The target is a winged helix-turn-helix transcriptional regulator from Bacteroidota.

Target sequence: MNPPLFDLTYCPIVPALEVIGGKWKPLVVYHIYLGAQRFGSLLRCIPTISKTMLTQQLRELERDGLLHREVFAEVPSRVEYTLTQTGLSLLPVLKAIGAWGRQLKEQQAVPELVA

Starting minibinder sequence: SNASYLISDSGLTYEDLGEDMLKILQNVINKAAAAGASEEDLEFLEKKHAELQAMYEEAKKEEDPKKAKALYDELLDKEEAVVQYAIAVLPASQ

Predicted complex (target, then binder):
Amino acid sequence: MNPPLFDLTYCPIVPALEVIGGKWKPLVVYHIYLGAQRFGSLLRCIPTISKTMLTQQLRELERDGLLHREVFAEVPSRVEYTLTQTGLSLLPVLKAIGAWGRQLKEQQAVPELVA
Amino acid sequence: SNASYLISDSGLTYEDLGEDMLKILQNVINKAAAAGASEEDLEFLEKKHAELQAMYEEAKKEEDPKKAKALYDELLDKEEAVVQYAIAVLPASQ
């Protein structure tokens, strides 16, 4: 049995949503892009996130290859997060999602065909 | 100084956190300029950055830990507010 020439069950949006799904991962990536590279700075810049949630988000983003965690050998040790090339490639996507979300909030049309 | 080892609620020393927030603000200002933000917005943000830098230097000079903590707490609250405003006016961030 030959596989089909294309498979409509494979939507490329699905793997993207598996990586960036949820409120926090886009916010964390964006703030690292803006320069918040330390755990404490991210907490300050995203005041609604808990320490436990930020820890989990950073672990998942690192696992998925969007950020790199570097430990500097000093006392006490310093940990910094930077975006990988894959992580940086996400920024235009997040900006497009934001632009679309803004357009949705601006739409107020009610269909006149329903009466 | 003795106040340089005060630990903030975020886990960084106050000195480190205050410095990081100023660097973040400068980075956002630079991005806003590159993205074509108005001269009025850039002048406002640069003025606020200079004010915050001065507050940081004052807090860093303070040798009394209780007074230094109060100065850093005020600085960090203002840094957070200005950074949030700078992000909000960043042309491509909306």
């Amino acid at each position: 049995m030959n596989p089909p020439l294309f498979d409509l069950t494979y939507c490329p949006i699905v793997p993207a949503l598996e990586v960036i799904g949820g409120k926090w991962k886009p916010l964390v990536v964006y703030h690292i892009y803006l320069g918040a590279q330390r755990f404490g700075s991210l907490l300050r810049c995203i005041p609604t996130i808990s320490k436990t949630m930020l820890t989990q988000q950073l672990r998942e983003l690192e696992r998925d290859g969007l950020l790199h965690r570097e430990v500097f050998a000093e006392v006490p040790s310093r940990v910094e997060y930077t975006l990988t090339q894959t992580g940086l490639s996400l920024l235009p996507v997040l900006k497009a999602i934001g632009a679309w979300g803004r357009q949705l909030k601006e739409q107020q049309a009610v269909p006149e065909l329903v009466a | 100084s003795n106040a340089s080892y005060l630990i903030s609620d975020s886990g960084l020393t106050y000195e480190d956190l205050g410095e990081d927030m100023l660097k973040i603000l400068q980075n956002v200002i630079n991005k806003a300029a590159a993205a074509g933000a108005s001269e009025e917005d850039l002048e406002f943000l640069e003025k606020k950055h200079a004010e915050l830098q001065a507050m940081y230097e004052e807090a860093k000079k303070e040798e009394d830990p209780k007074k230094a903590k109060a100065l850093y707490d005020e600085l960090l609250d203002k840094e957070e507010a200005v950074v949030q405003y700078a992000i909000a006016v960043l042309p491509a961030s909306q």

All structures and binding effects described here come from computation, not measurement.

## Trial 1: L17I

L17I, in the binder's first helix, gives a poorer predicted binder than the starting design. Leucine lightly touches target G40, S41 and R44. Isoleucine no longer reaches S41, and binder S10 loses its packing against target G40. The two side chains are the same size, so branching closer to the backbone may be what disturbs the fit.

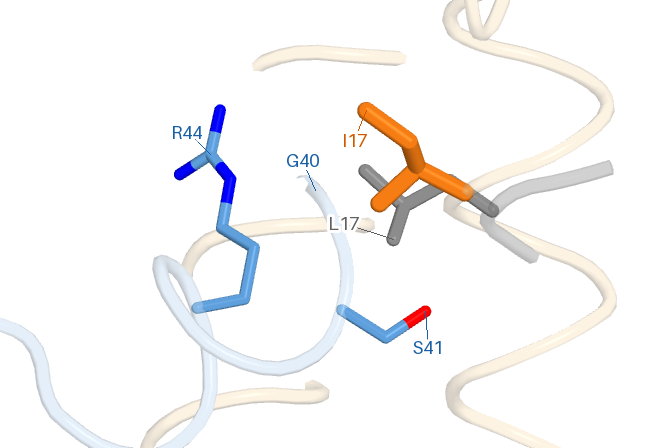
L17I beside target G40, S41 and R44, with the old side chain gray, the new one orange and target residues blue. Dashes in these pictures mark polar contacts in a single prediction; the discussion ignores those that don't recur across predictions.

## Trial 2: I24P

With I24P, also in helix 1, the design is a far poorer predicted binder. Isoleucine rests against the target loop at G35 and A36, whereas the proline variant has no reliable docked position. Proline lacks a backbone NH and probably distorts the helix, besides removing hydrophobic bulk.

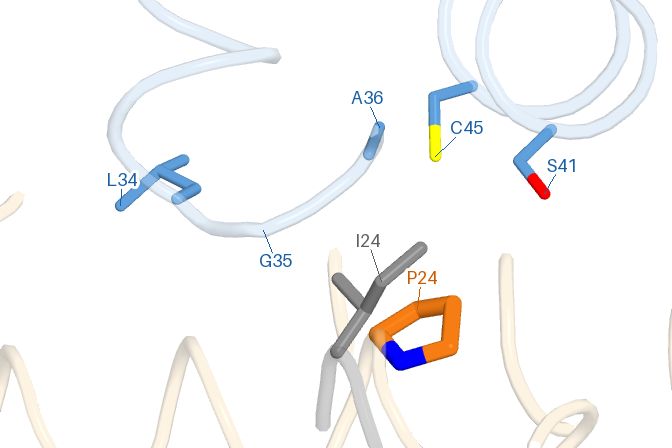
I24P near target L34, G35, A36, S41 and C45, with the variant overlaid on the earlier pose.

## Trial 3: D73E

D73E, in helix 3, makes a better predicted binder and becomes the best design so far. Neither side chain keeps a steady contact with the target, so contacts do not explain the gain. Glutamate generally suits helices better than aspartate and may help the binder hold its shape.

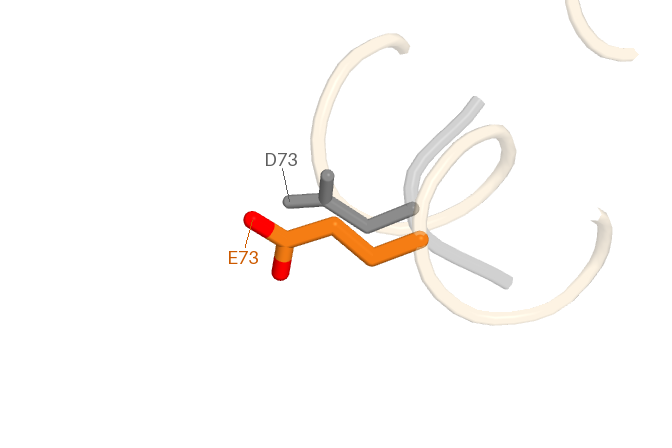
D73E, with no target residue close enough to draw.

## Trial 4: D20E

A far poorer predicted binder results from D20E in helix 1. Aspartate forms a salt bridge with target R38 and a hydrogen bond with target S41. Glutamate merely lies against R38, and binder L76 loses its backbone hydrogen bond to target R44. The charge is unchanged, suggesting that the extra methylene puts the carboxylate out of position.

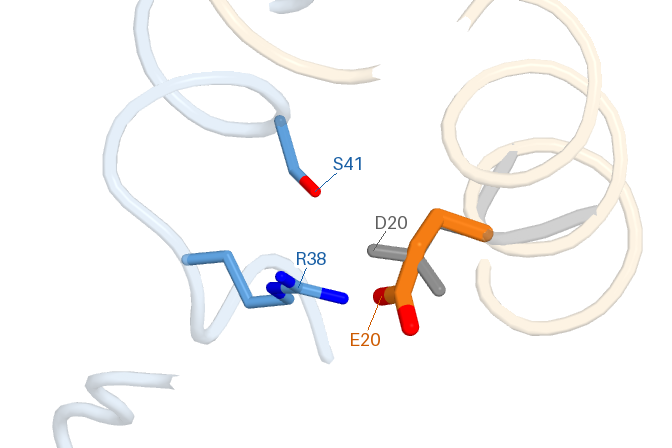
D20E beside target R38 and S41.

## Trial 5: L12F

L12F, in the loop before helix 1, is a poorer predicted binder than the best design so far. Leucine packs against target R38 and G40, and phenylalanine adds F39. Binder L17 and E80 gain packing too, but binder S10 loses its contact with G40. The rigid ring may fit awkwardly here despite touching more of the target.

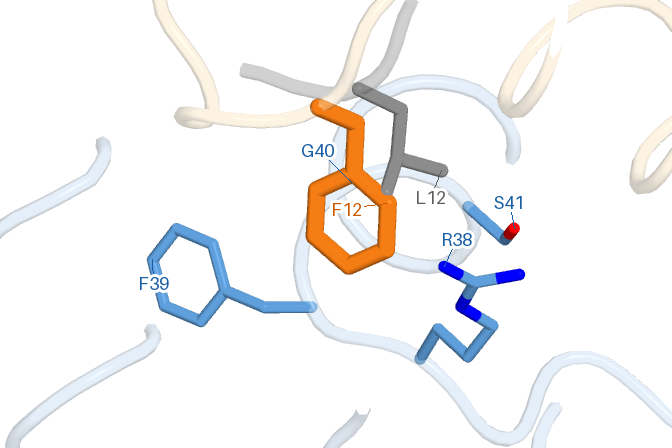
L12F beside target R38, F39, G40 and S41.

## Trial 6: D20S

Shortening the same helix 1 aspartate with D20S yields a far poorer predicted binder. No dependable complex emerges. Serine can form hydrogen bonds, but it has neither the charge nor the reach with which aspartate meets target R38 and S41. Together with D20E, this suggests that the position depends on a precisely placed carboxylate.

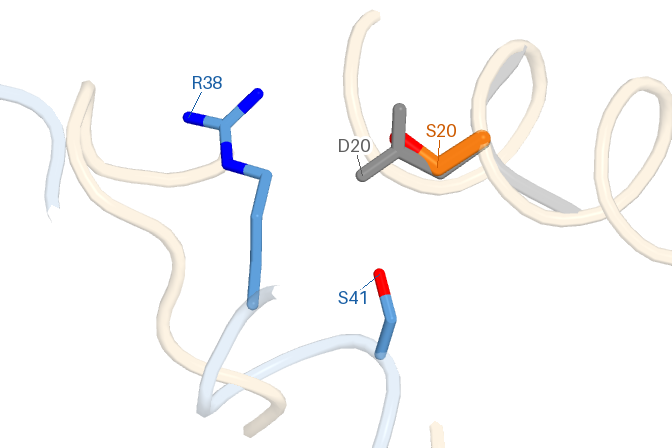
D20S near target R38 and S41, with the variant overlaid on the earlier pose.

## Trial 7: V28M

The helix 1 mutation V28M produces a far poorer predicted binder. Valine sits against target L34, while the methionine variant cannot be placed on the target with confidence. Both residues are hydrophobic, so the likely difficulty is fitting a longer chain into a space suited to a compact one.

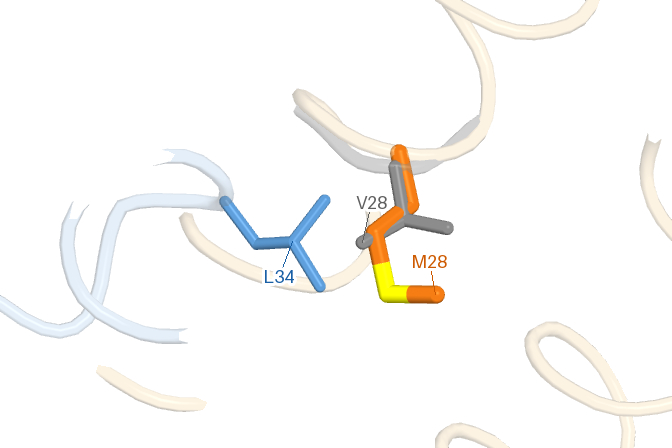
V28M near target L34, with the variant overlaid on the earlier pose.

## Trial 8: V28Y/K31R

Combining V28Y/K31R in helix 1 makes a far poorer predicted binder. The original valine contacts target L34, and the lysine lies along target Y33 and L34. After the change, the binding arrangement is uncertain. Crowding by tyrosine would agree with V28M, but the arginine's contribution cannot be separated out.

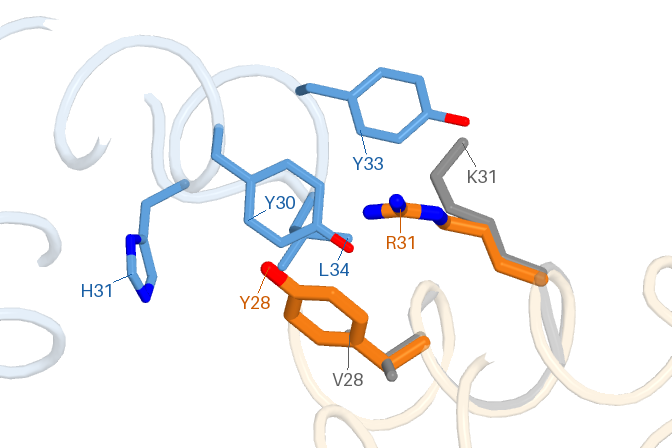
V28Y/K31R near target Y30, H31, Y33 and L34, with the variant overlaid on the earlier pose.

## Trial 9: S10N/I24F

S10N/I24F, which changes the early loop and helix 1, is a far poorer predicted binder. Serine touches target G40, but asparagine finds no steady partner. Isoleucine covers target G35, A36 and C45, whereas phenylalanine meets H31, L34 and C45 in a shifted pose.

Binder L12 leaves target G40, binder D20 loses its salt bridge to target R38, and binder N27 loses its hydrogen bond to the target L34 backbone. The large ring may push the binder out of register, though either mutation could contribute.

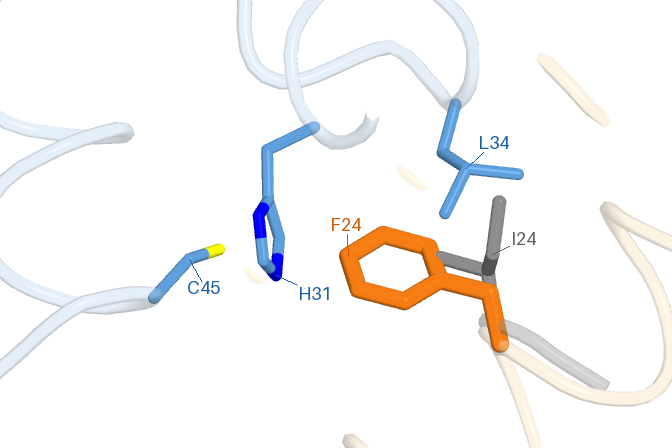
I24F near target H31, L34 and C45, with the old binder overlaid on the new pose.

## Trial 10: E80M

E80M, in helix 3, leaves predicted binding about the same, and is not kept. Glutamate forms a salt bridge with target R44 and touches P47. Methionine instead packs against R44, C45 and P47, while binder D16 gains a salt bridge to target R38. These gains may offset the lost charge pair, which appears dispensable.

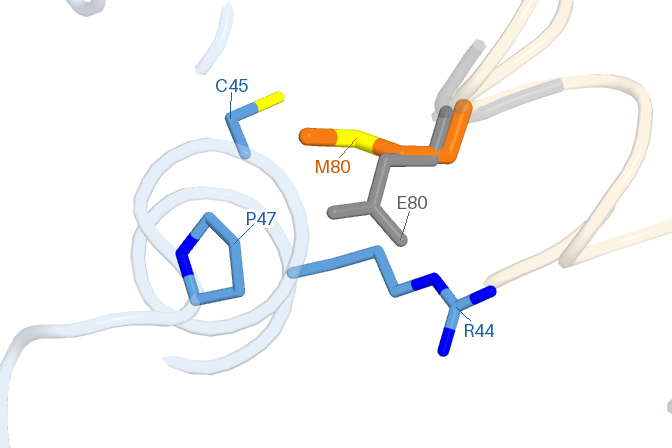
E80M beside target R44, C45 and P47.

## Trial 11: E80T

Threonine at this position, E80T, gives a better predicted binder and is carried forward. A hydrogen bond to target R44 replaces glutamate's salt bridge and its packing against target P47. A short polar side chain may sit more comfortably beside the arginine, with less flexibility to lose on binding.

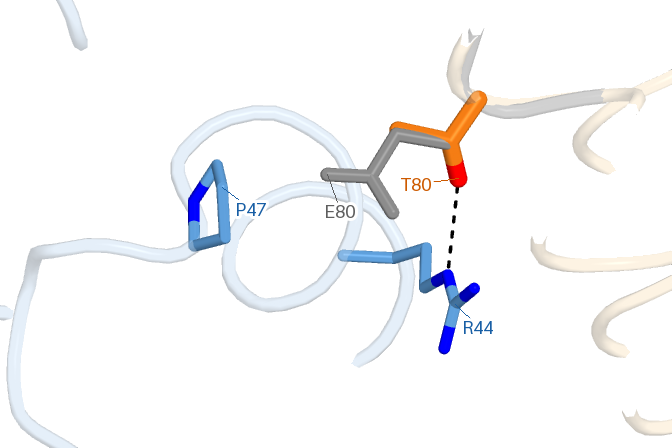
E80T beside target R44 and P47.

## Trial 12: N27L

The design becomes a far poorer predicted binder with N27L in helix 1. Asparagine hydrogen-bonds to the backbone of target L34, and the leucine variant has no well-defined binding mode. Leucine is similar in size but cannot supply that bond, which probably helps fix the helix in place.

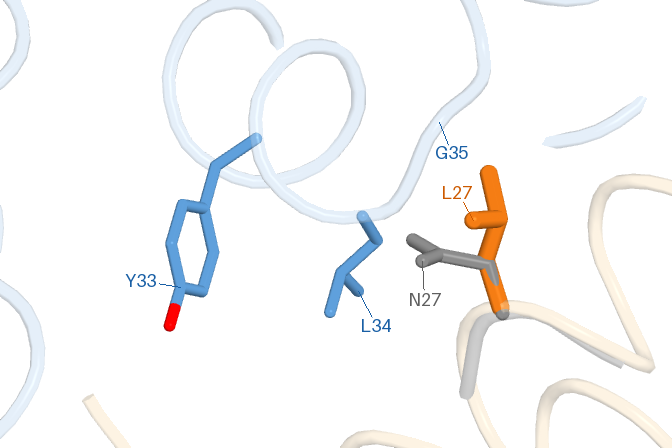
N27L near target Y33, L34 and G35, with the variant overlaid on the earlier pose.

## Trial 13: I24T/Q94Y

I24T/Q94Y, in helix 1 and at the binder's C-terminus, gives a far poorer predicted binder. Threonine retains isoleucine's contact with target A36 but not G35. Tyrosine keeps glutamine's hydrogen bond to target Y33 and adds packing on Y33 and L34, but the backbone hydrogen bond to target Y30 disappears.

Binder L17, D20 and M21 gain packing, while binder L12 loses target G40. Reduced hydrophobic cover at position 24 is a plausible cause, although neither mutation is tested alone.

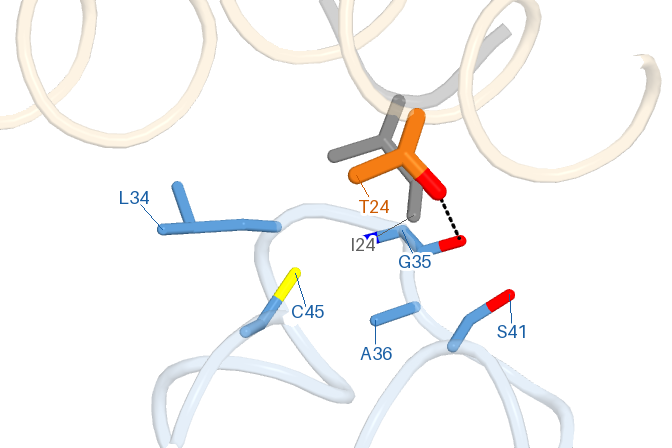
I24T beside target L34, G35, A36, S41 and C45.

## Trial 14: M21Q

Introducing M21Q into helix 1 makes a far poorer predicted binder. Methionine lies against target R44 and C45, but glutamine keeps only R44. Binder Q94 also loses its hydrogen bond to target Y33. Since the two side chains are similar in length, the surface around C45 seems to prefer a nonpolar partner here.

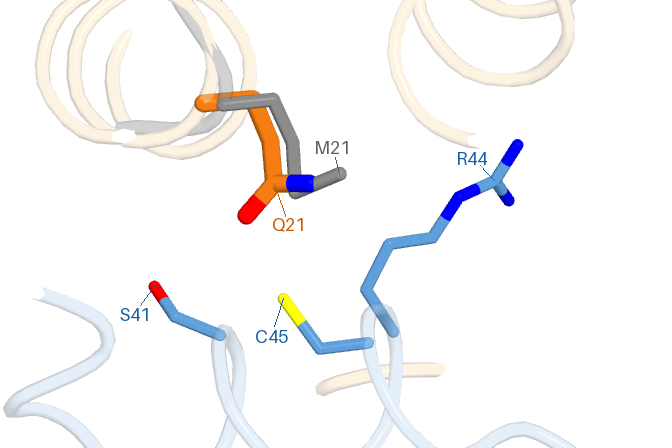
M21Q beside target S41, R44 and C45.

## Trial 15: L76F

The helix 3 variant L76F is a far poorer predicted binder. With leucine, the binder's backbone hydrogen-bonds to target R44, and with phenylalanine only packing remains. Binder I87 picks up target Y30, but binder Q94 loses its bond to target Y33. The bulkier ring may alter how the helix sits against the target.

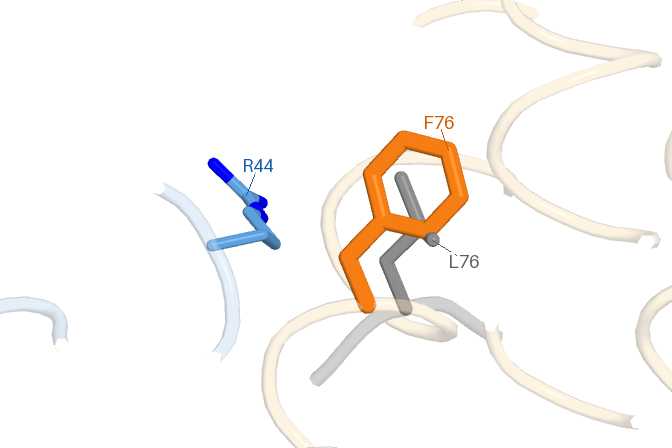
L76F beside target R44.

## Trial 16: L12M

L12M, in the early loop, yields a better predicted binder and becomes the best design so far. Leucine at this stage packs only against target G40, while methionine reaches both R38 and G40. Its flexible chain may follow this surface more readily than the ring of L12F. The gain comes even though binder D20 loses its salt bridge to R38, so aspartate's value may lie more in its bond to target S41.

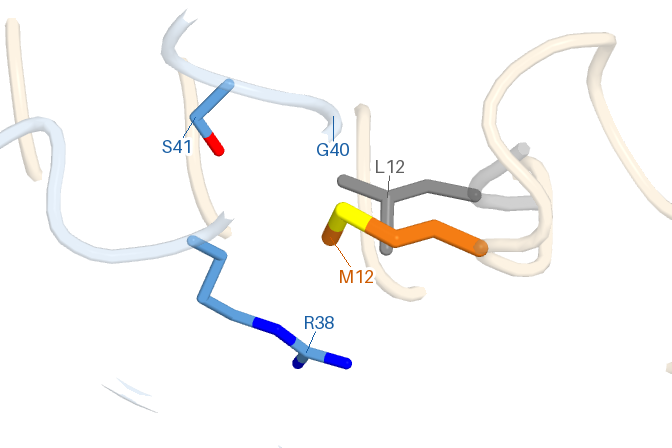
L12M beside target R38, G40 and S41.

## Trial 17: A59V/P91E

A better predicted binder comes from A59V/P91E, in helices 2 and 3, and both mutations are kept. Position 59 has no steady target contact before or after. Proline 91 has none either, and glutamate only grazes target Y30 and R102. Such light contacts explain little. Removing proline may steady the end of helix 3, but the credit cannot be assigned to either mutation.

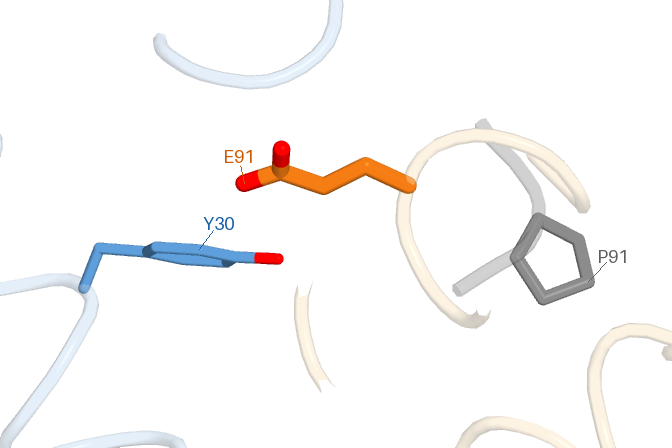
P91E near target Y30, with the old binder overlaid on the new pose.

## Trial 18: D9V/E91L

With D9V/E91L, in the early loop and helix 3, predicted binding is essentially unchanged, and the pair is not adopted. Valine preserves the hydrogen bond to target K51, which comes from the binder's backbone and needs no acidic side chain. Leucine packs against target Y30, replacing glutamate's light contacts with Y30 and R102. Both positions may be tolerant, or their effects may cancel.

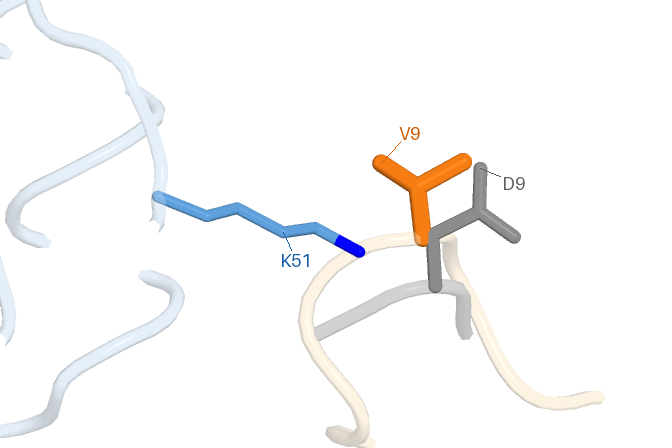
D9V beside target K51.

## Trial 19: Q53E/T80L

Q53E/T80L, in helices 2 and 3, is neither a better nor a poorer predicted binder, and is left behind. Position 53 makes no steady target contact in either form. Threonine 80 by now only brushes target R44, while leucine packs against C45 and P47.

Binder S10 gains contact with target G40, but binder L17 loses it. The salt bridge from binder D16 to target R38 also disappears, as does the bond from binder Q84 to the target C45 backbone. As with E80M, added hydrophobic contact brings no net gain.

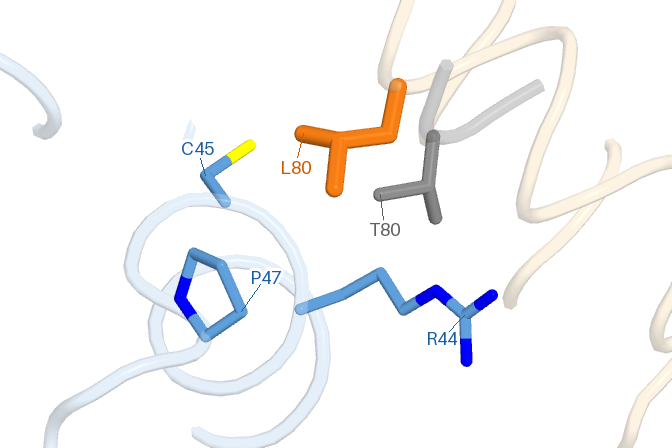
T80L beside target R44, C45 and P47.

## What the target favors

The best design overall carries L12M/A59V/D73E/E80T/P91E. It is a far better predicted binder than the start, and its interface is modelled with confidence.

Final sequence: SNASYLISDSGMTYEDLGEDMLKILQNVINKAAAAGASEEDLEFLEKKHAELQAMYEEVKKEEDPKKAKALYEELLDKETAVVQYAIAVLEASQ

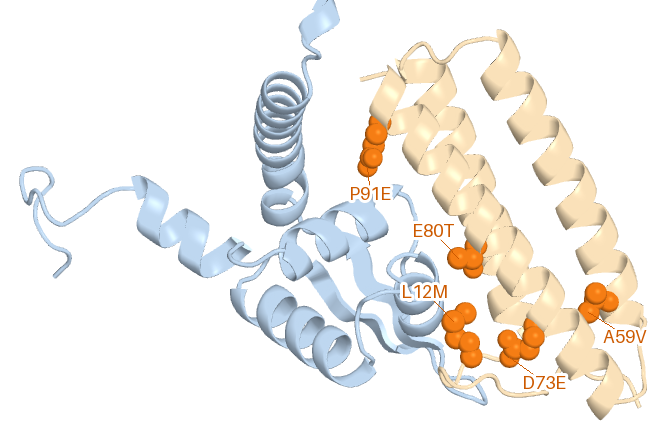
The whole final complex, with the target pale blue, the binder pale orange and side chains that differ from the start as orange spheres.

The predictions favor preserving the binder's first helix, which carries much of the interface. It needs well-fitted hydrophobic side chains: L17 against target G40 and R44, M21 against R44 and C45, I24 over G35 and A36, and compact V28 against L34. Its polar contacts look equally specific, with D20 bonding to target S41 and N27 to the target L34 backbone. Binder D16 pairs with target R38, and binder K31 meets target Y33 and L34.

In the preceding loop, flexible methionine is favored at position 12, while position 9 reaches target K51 through its backbone. Helix 3 contributes D77 to target R44, Q84 to the target C45 backbone and I87 to target L34, though none of these is varied. It does best with leucine at 76, threonine at 80 and glutamate at 73, which lies outside the steady contacts.

The predictions disfavor proline at 24, a longer or shorter side chain at 20, extra bulk at 28, and phenylalanine at 12 or 76. They also disfavor making position 21 polar or position 27 nonpolar. On this surface, side chains of the right shape and polarity are expected to help more than those that simply touch more of the target.